Substitutions in a minibinder against a DUF7355 domain-containing protein

The binder covered a largely hydrophobic, helical surface of the DUF7355 domain-containing protein, together with the start of the chain, a loop and several charged side chains. All structures and binding outcomes were predictions drawn from modelled interfaces, and none was measured.

Target sequence: MFPTYSEIVKVVFSQIVSDYLYESVDVSTELKVHGRLSAILEIMFPDAVDAITVQLTPGAAFAIVPFKIDNRILAISCKMDFQKQTVVVEAI

Starting binder, 87 residues: SEAEERDERLYRFLLAAYLVVFLLGLDFEEYVREARREFLRNGGSEAAFEEFLRAVRRAHRRRDEGFDAIIAVLREFARRARRRVQQ

Predicted structure:
Amino acid sequence: MFPTYSEIVKVVFSQIVSDYLYESVDVSTELKVHGRLSAILEIMFPDAVDAITVQLTPGAAFAIVPFKIDNRILAISCKMDFQKQTVVVEAI
Amino acid sequence: SEAEERDERLYRFLLAAYLVVFLLGLDFEEYVREARREFLRNGGSEAAFEEFLRAVRRAHRRRDEGFDAIIAVLREFARRARRRVQQ
């Protein structure tokens, strides 16, 4: 059985952000994360993505990934806690 | 056309599903079987699926080069499919 879009973005986003758990938290890392998420969403939603917000801080990373399906705007939020090394992804 | 719009929507979903297969190391040939079933069930033709499959196999053969190599191949296919809908 195929996963939903929400499940796909959750898996993909978690894997990508996890690659950066041990890297420096700086503008270069933010740009890499943003670039990879943008490329993925171009594949999934070429016209529906308004703006991806990606922010890295010393203790956490988070992103808001908006997209549009069938005239509804949905969003995925993801938070990675560097201290707990946990990722929480929610559909909103 | 409606057929091209349907195909493009299905392609995007199936490409996104392939990313999960790649990232989690899931069985690729099982993905292909399920993807064909889903594409045909939704009214796609075997010829349109074979075009999609050629692109995904090309990406999969480069999987050892990493995520960016996969994305480049999938993006090119997705852009081509979208251009057909827009023309």

Each variant was compared with the parent sequence, meaning the best design up to that point.

The first variant changed binder Val20 to Asp and Leu24 to Tyr in helix 1. Both original residues touched target Val11, and Val20 also met target Ile8. Carrying these substitutions, the binder was predicted to interact far more weakly than the parent sequence. No reliable pose emerged, possibly because Asp placed a charge against hydrocarbon side chains.

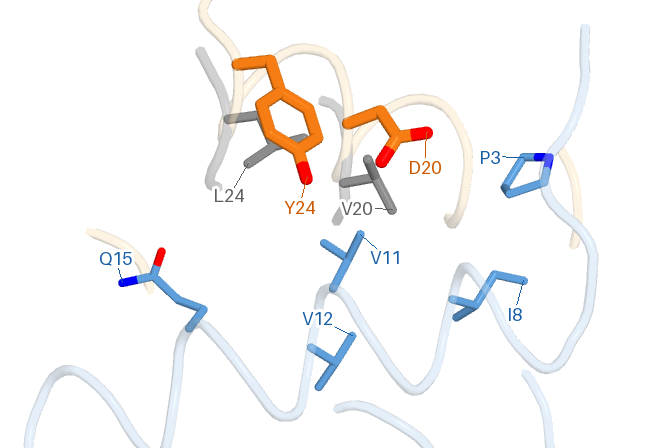
Val20 to Asp and Leu24 to Tyr near target Ile8 and Val11, with old side chains gray, new ones orange and target residues blue. Dashes in these pictures mark polar contacts in a single prediction; the text goes by what most predictions agree on, which may be fewer bonds.

Next, binder Leu24 to Arg, beside target Val11, was paired with Phe67 to Leu in helix 4, where the ring lay against target Ile16, Arg36 and Ile40. The complex was predicted to form more readily, and this variant became the parent sequence. Arg24 still touched Val11, Leu67 kept only Arg36, and binder Val20 gained target Pro3. Neither substitution could be credited alone.

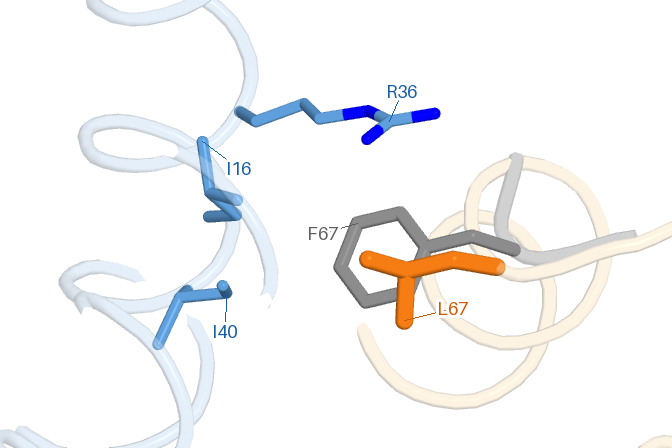
Phe67 to Leu near target Ile16, Arg36 and Ile40.

Binder Arg12 to Tyr and Ala16 to Tyr were considered together. In helix 1, Arg12 hydrogen-bonded to the backbone of target Glu42 and Ile43, while Ala16 sat against target Ile8 and Met44. Predicted affinity was sharply lowered. The binder could not be placed with confidence, suggesting that the rings fitted poorly.

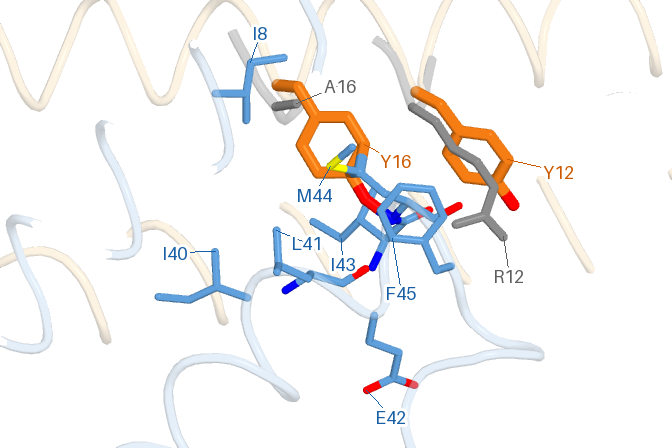
Arg12 to Tyr and Ala16 to Tyr near target Ile8, Glu42, Ile43 and Met44.

Binder Glu8 to Lys and Leu19 to Glu altered helix 1 residues that grazed target Pro46 and rested on target Ile40, respectively. The predicted outcome was a large loss of affinity. No dependable pose remained, perhaps because burying a carboxylate against Ile40 was costly.

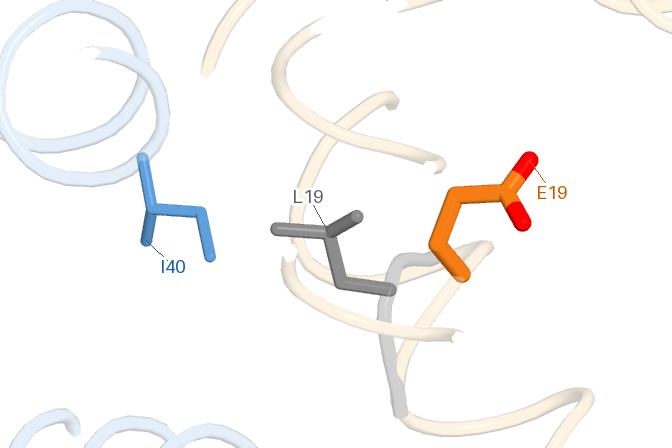
Leu19 to Glu near target Ile40, with the variant laid onto the earlier design's pose.

Binder Ala16 to Gln lengthened the side chain facing target Ile8 and Met44. With this substitution, predicted binding weakened greatly. No convincing complex formed, implying little room for a longer, polar group.

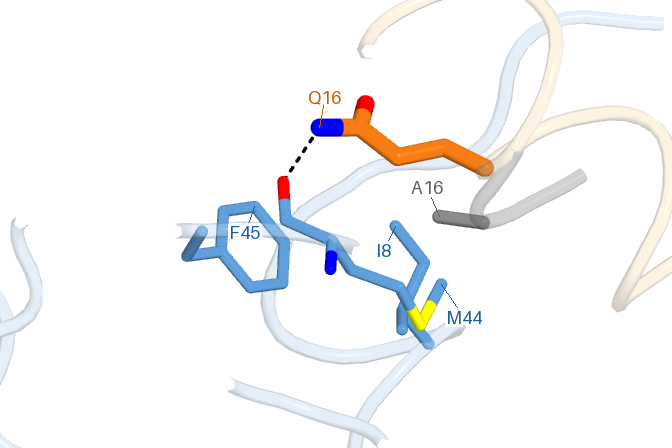
Ala16 to Gln near target Ile8, Met44 and Phe45.

Binder Arg12 to Met was combined with Leu15 to Gly. Besides its hydrogen bonds, Arg12 contacted target Met44, Phe45 and Pro46, while Leu15 leaned on target Ile43. This binder made a weaker modelled interaction than the parent sequence. Met12 touched target Ile43, Met44 and Pro46 without hydrogen bonding, Gly15 had no lasting contact, and binder Arg82 lost its salt bridge to target Asp47. Any of these losses could have contributed.

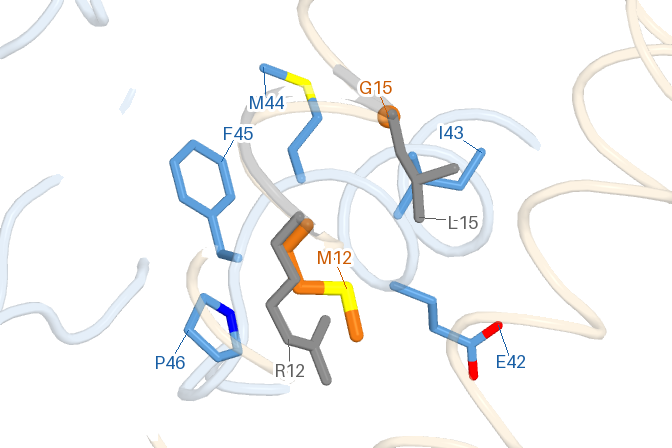
Arg12 to Met and Leu15 to Gly near target Glu42 through Pro46.

Binder Leu23 to Arg and Leu74 to Gly followed. Leu23 in helix 1 covered target Val11, Val12 and Gln15, and Leu74 in helix 4 met target Ile43. Upon these changes, the complex was expected to form far less readily. No pose was trustworthy, plausibly because both helices gave up hydrophobic packing.

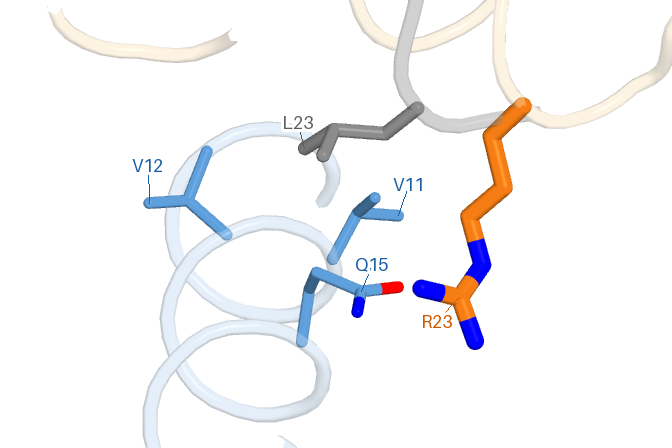
Leu23 to Arg near target Val11, Val12 and Gln15, with the variant laid onto the earlier design's pose.

Binder Arg12 to Met was then considered alone, replacing the group that bonded to the backbone of target Glu42 and Ile43. Computed affinity was lowered. Met12 touched only target Met44, and binder Arg75 lost contact with target Ala39 and Glu42. New contacts elsewhere apparently did not make up for the hydrogen bonds that a methionine side chain cannot donate.

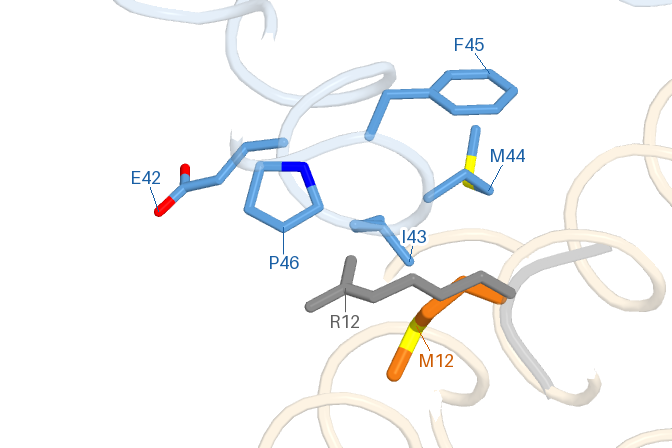
Arg12 to Met near target Glu42, Ile43 and Met44.

Binder Phe13 to Ile accompanied Asp68 to Asn. Phe13 in helix 1 nestled against target Phe2 and Tyr5, and Asp68 in helix 4 formed a salt bridge with target Arg36. The prediction was a steep loss of affinity. Ile13 made no steady contact and Asn68 only brushed Arg36, so lost aromatic packing, lost charge pairing or both were probably responsible.

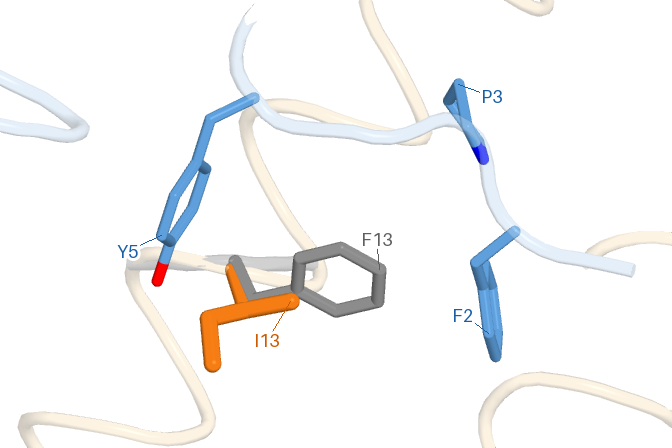
Phe13 to Ile near target Phe2, Pro3 and Tyr5.

Binder Arg12 to Trp put an indole where arginine had bonded to the backbone of target Glu42 and Ile43. With it, modelled binding weakened severely. No reliable pose was found, and the rigid ring probably could not reproduce arginine's reach and hydrogen bonds.

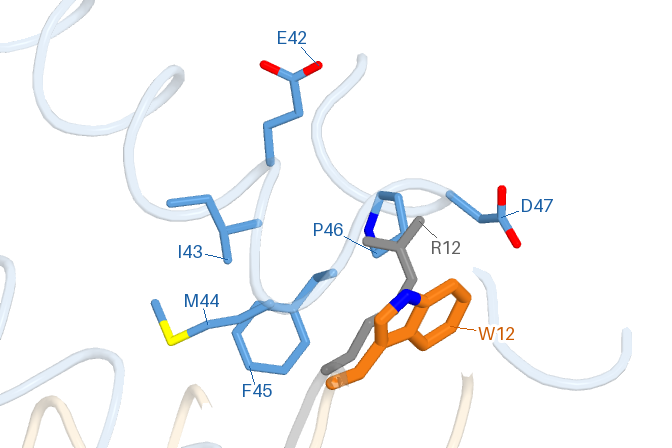
Arg12 to Trp near target Glu42 through Asp47.

Binder Ile71 to Glu changed a helix 4 residue lying on target Ile40. Carrying it, the binder had a far weaker predicted interaction. Glu71 formed a salt bridge with target Arg36, but the binder lost contacts with target Phe2, Tyr5 and Ile43. The charge pair seemed a poor exchange for hydrophobic packing.

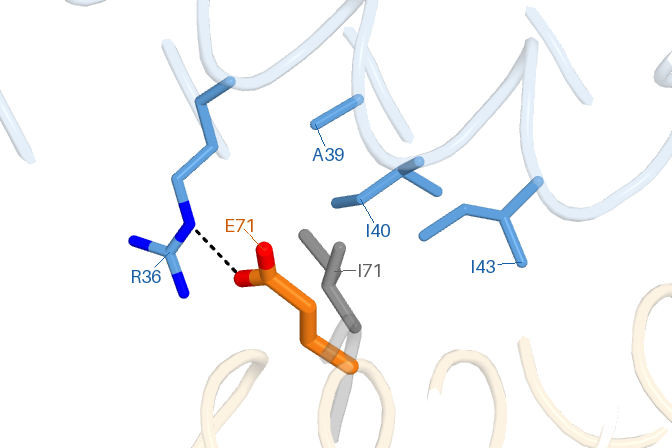
Ile71 to Glu near target Arg36, Ile40 and Ile43.

Binder Glu8 to Asp and Arg24 to Glu changed residues that skimmed target Pro46 and contacted target Val11, respectively. The modelled complex formed less readily. Asp8 had no steady contact, while Glu24 retained Val11. An acid at position 24 may have been less suitable, but these contacts did not clearly explain the result.

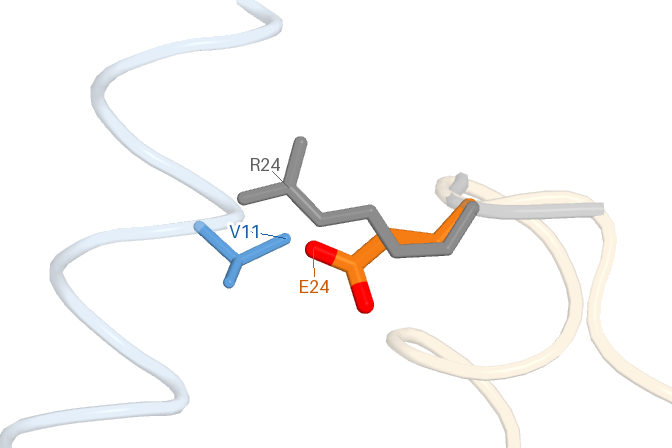
Arg24 to Glu near target Val11.

Binder Leu15 to Ala shortened the helix 1 side chain resting on target Ile43. Relative to the parent sequence, predicted affinity was raised, and the substitution was carried forward. Ala15 scarcely reached Ile43, and binder Leu67 and Arg75 each lost a contact, so the contacts did not explain the gain. Alanine may have eased crowding while preserving the helix.

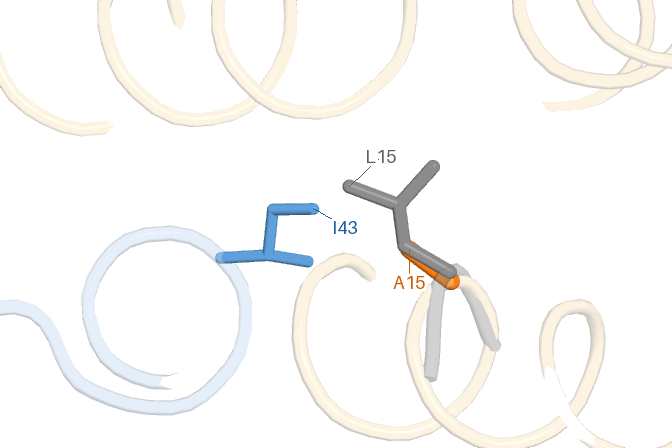
Leu15 to Ala near target Ile43.

Binder Glu8 to Val was paired with Glu34 to Val. Glu8 grazed target Pro46, and Glu34 in helix 2 lay against target Phe2. The computed outcome was a large loss of affinity. Val34 kept Phe2, Val8 had no stable contact, and binder Arg12 lost both hydrogen bonds to the target backbone, an indirect change that may have caused the decline.

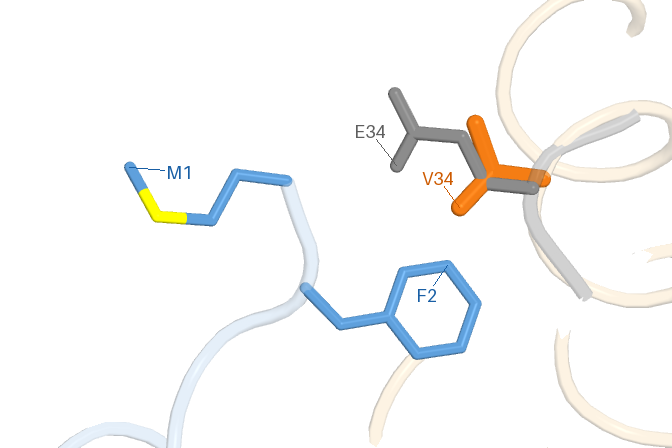
Glu34 to Val near target Met1 and Phe2.

Binder Ala16 to Gly removed the methyl group facing target Ile8 and Met44. With this substitution, predicted binding improved greatly, giving a new parent sequence. Gly16 hardly touched either residue, but binder Phe13 gained target Ile8 and binder Ala35 gained target Phe2, while helix 4 shed some contacts. Removing the methyl probably let neighbouring side chains settle more favorably.

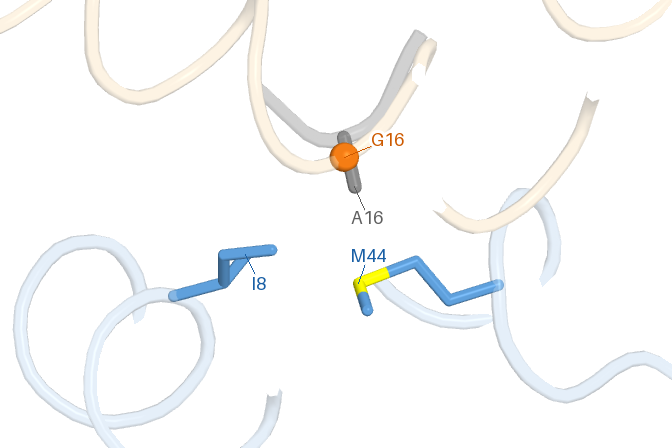
Ala16 to Gly near target Ile8 and Met44.

Binder Asp68 to Tyr replaced the salt-bridge partner of target Arg36. Carrying it, the binder was expected to interact far more weakly than the parent sequence. Tyr68 lay against target Arg36 and Ile40, but this packing apparently could not replace the charge pair.

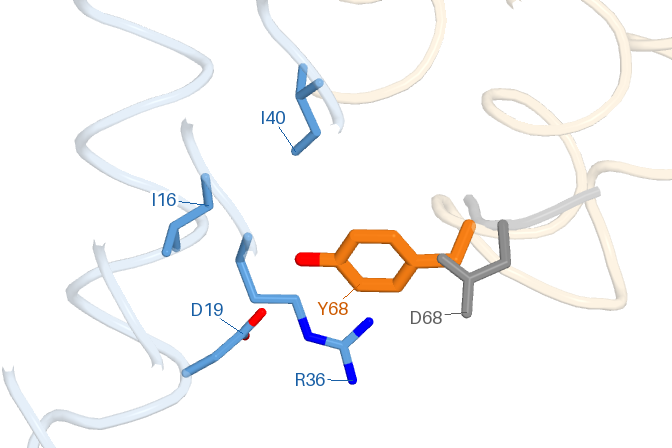
Asp68 to Tyr near target Arg36 and Ile40.

Binder Gly16 to Phe came with Arg79 to Lys. Gly16 lightly touched target Ile8 and Met44, and Arg79 in helix 4 formed a salt bridge with target Glu42. Upon these substitutions, the complex was predicted to form much less readily. Phe16 contacted target Ile8, Val9, Val12, Ile40 and Met44, whereas Lys79 scarcely reached Glu42. Binder Ala17 and Ala35 lost target Pro3 and Phe2, respectively. The ring may have shifted the binder, although the lost salt bridge could also have mattered.

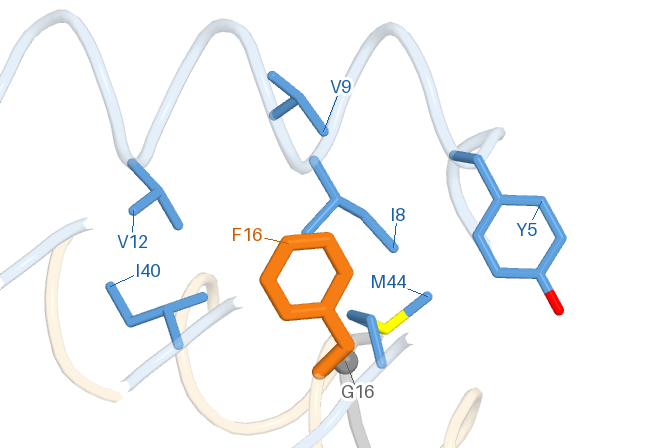
Gly16 to Phe near target Ile8, Val9, Val12, Ile40 and Met44.

The best design overall carried Leu15 to Ala, Ala16 to Gly, Leu24 to Arg and Phe67 to Leu. Its interface was modelled with confidence, and its predicted binding was far better than that of the start.

Final binder: SEAEERDERLYRFLAGAYLVVFLRGLDFEEYVREARREFLRNGGSEAAFEEFLRAVRRAHRRRDEGLDAIIAVLREFARRARRRVQQ

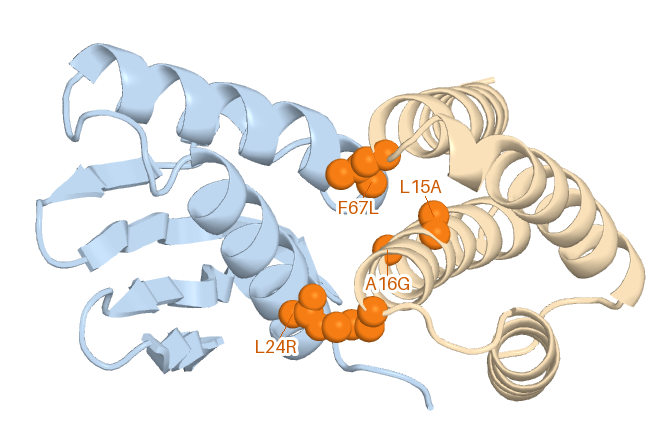
The final complex, with the target pale blue, the binder pale orange and side chains differing from the start as orange spheres.

The predictions favored a binder with Arg12 hydrogen-bonding to the target backbone, alanine at position 15 and glycine at position 16. Binder Phe13, Leu14, Ala17, Tyr31, Glu34 and Ala35 surrounded target Phe2, while hydrophobic binder residues Val20, Leu23 and Ile71 covered the target helices. Binder Asp68, Arg79 and Arg82 supplied opposite charges for target Arg36, Glu42 and Asp47, respectively, and binder Arg24 and Leu67 were favored as a pair. The predictions disfavored larger side chains at position 16, replacement of Arg12 or Asp68, and an acid at position 71. Charges at positions 19, 20 and 23 also appeared unsuitable, although each was tested only alongside another substitution.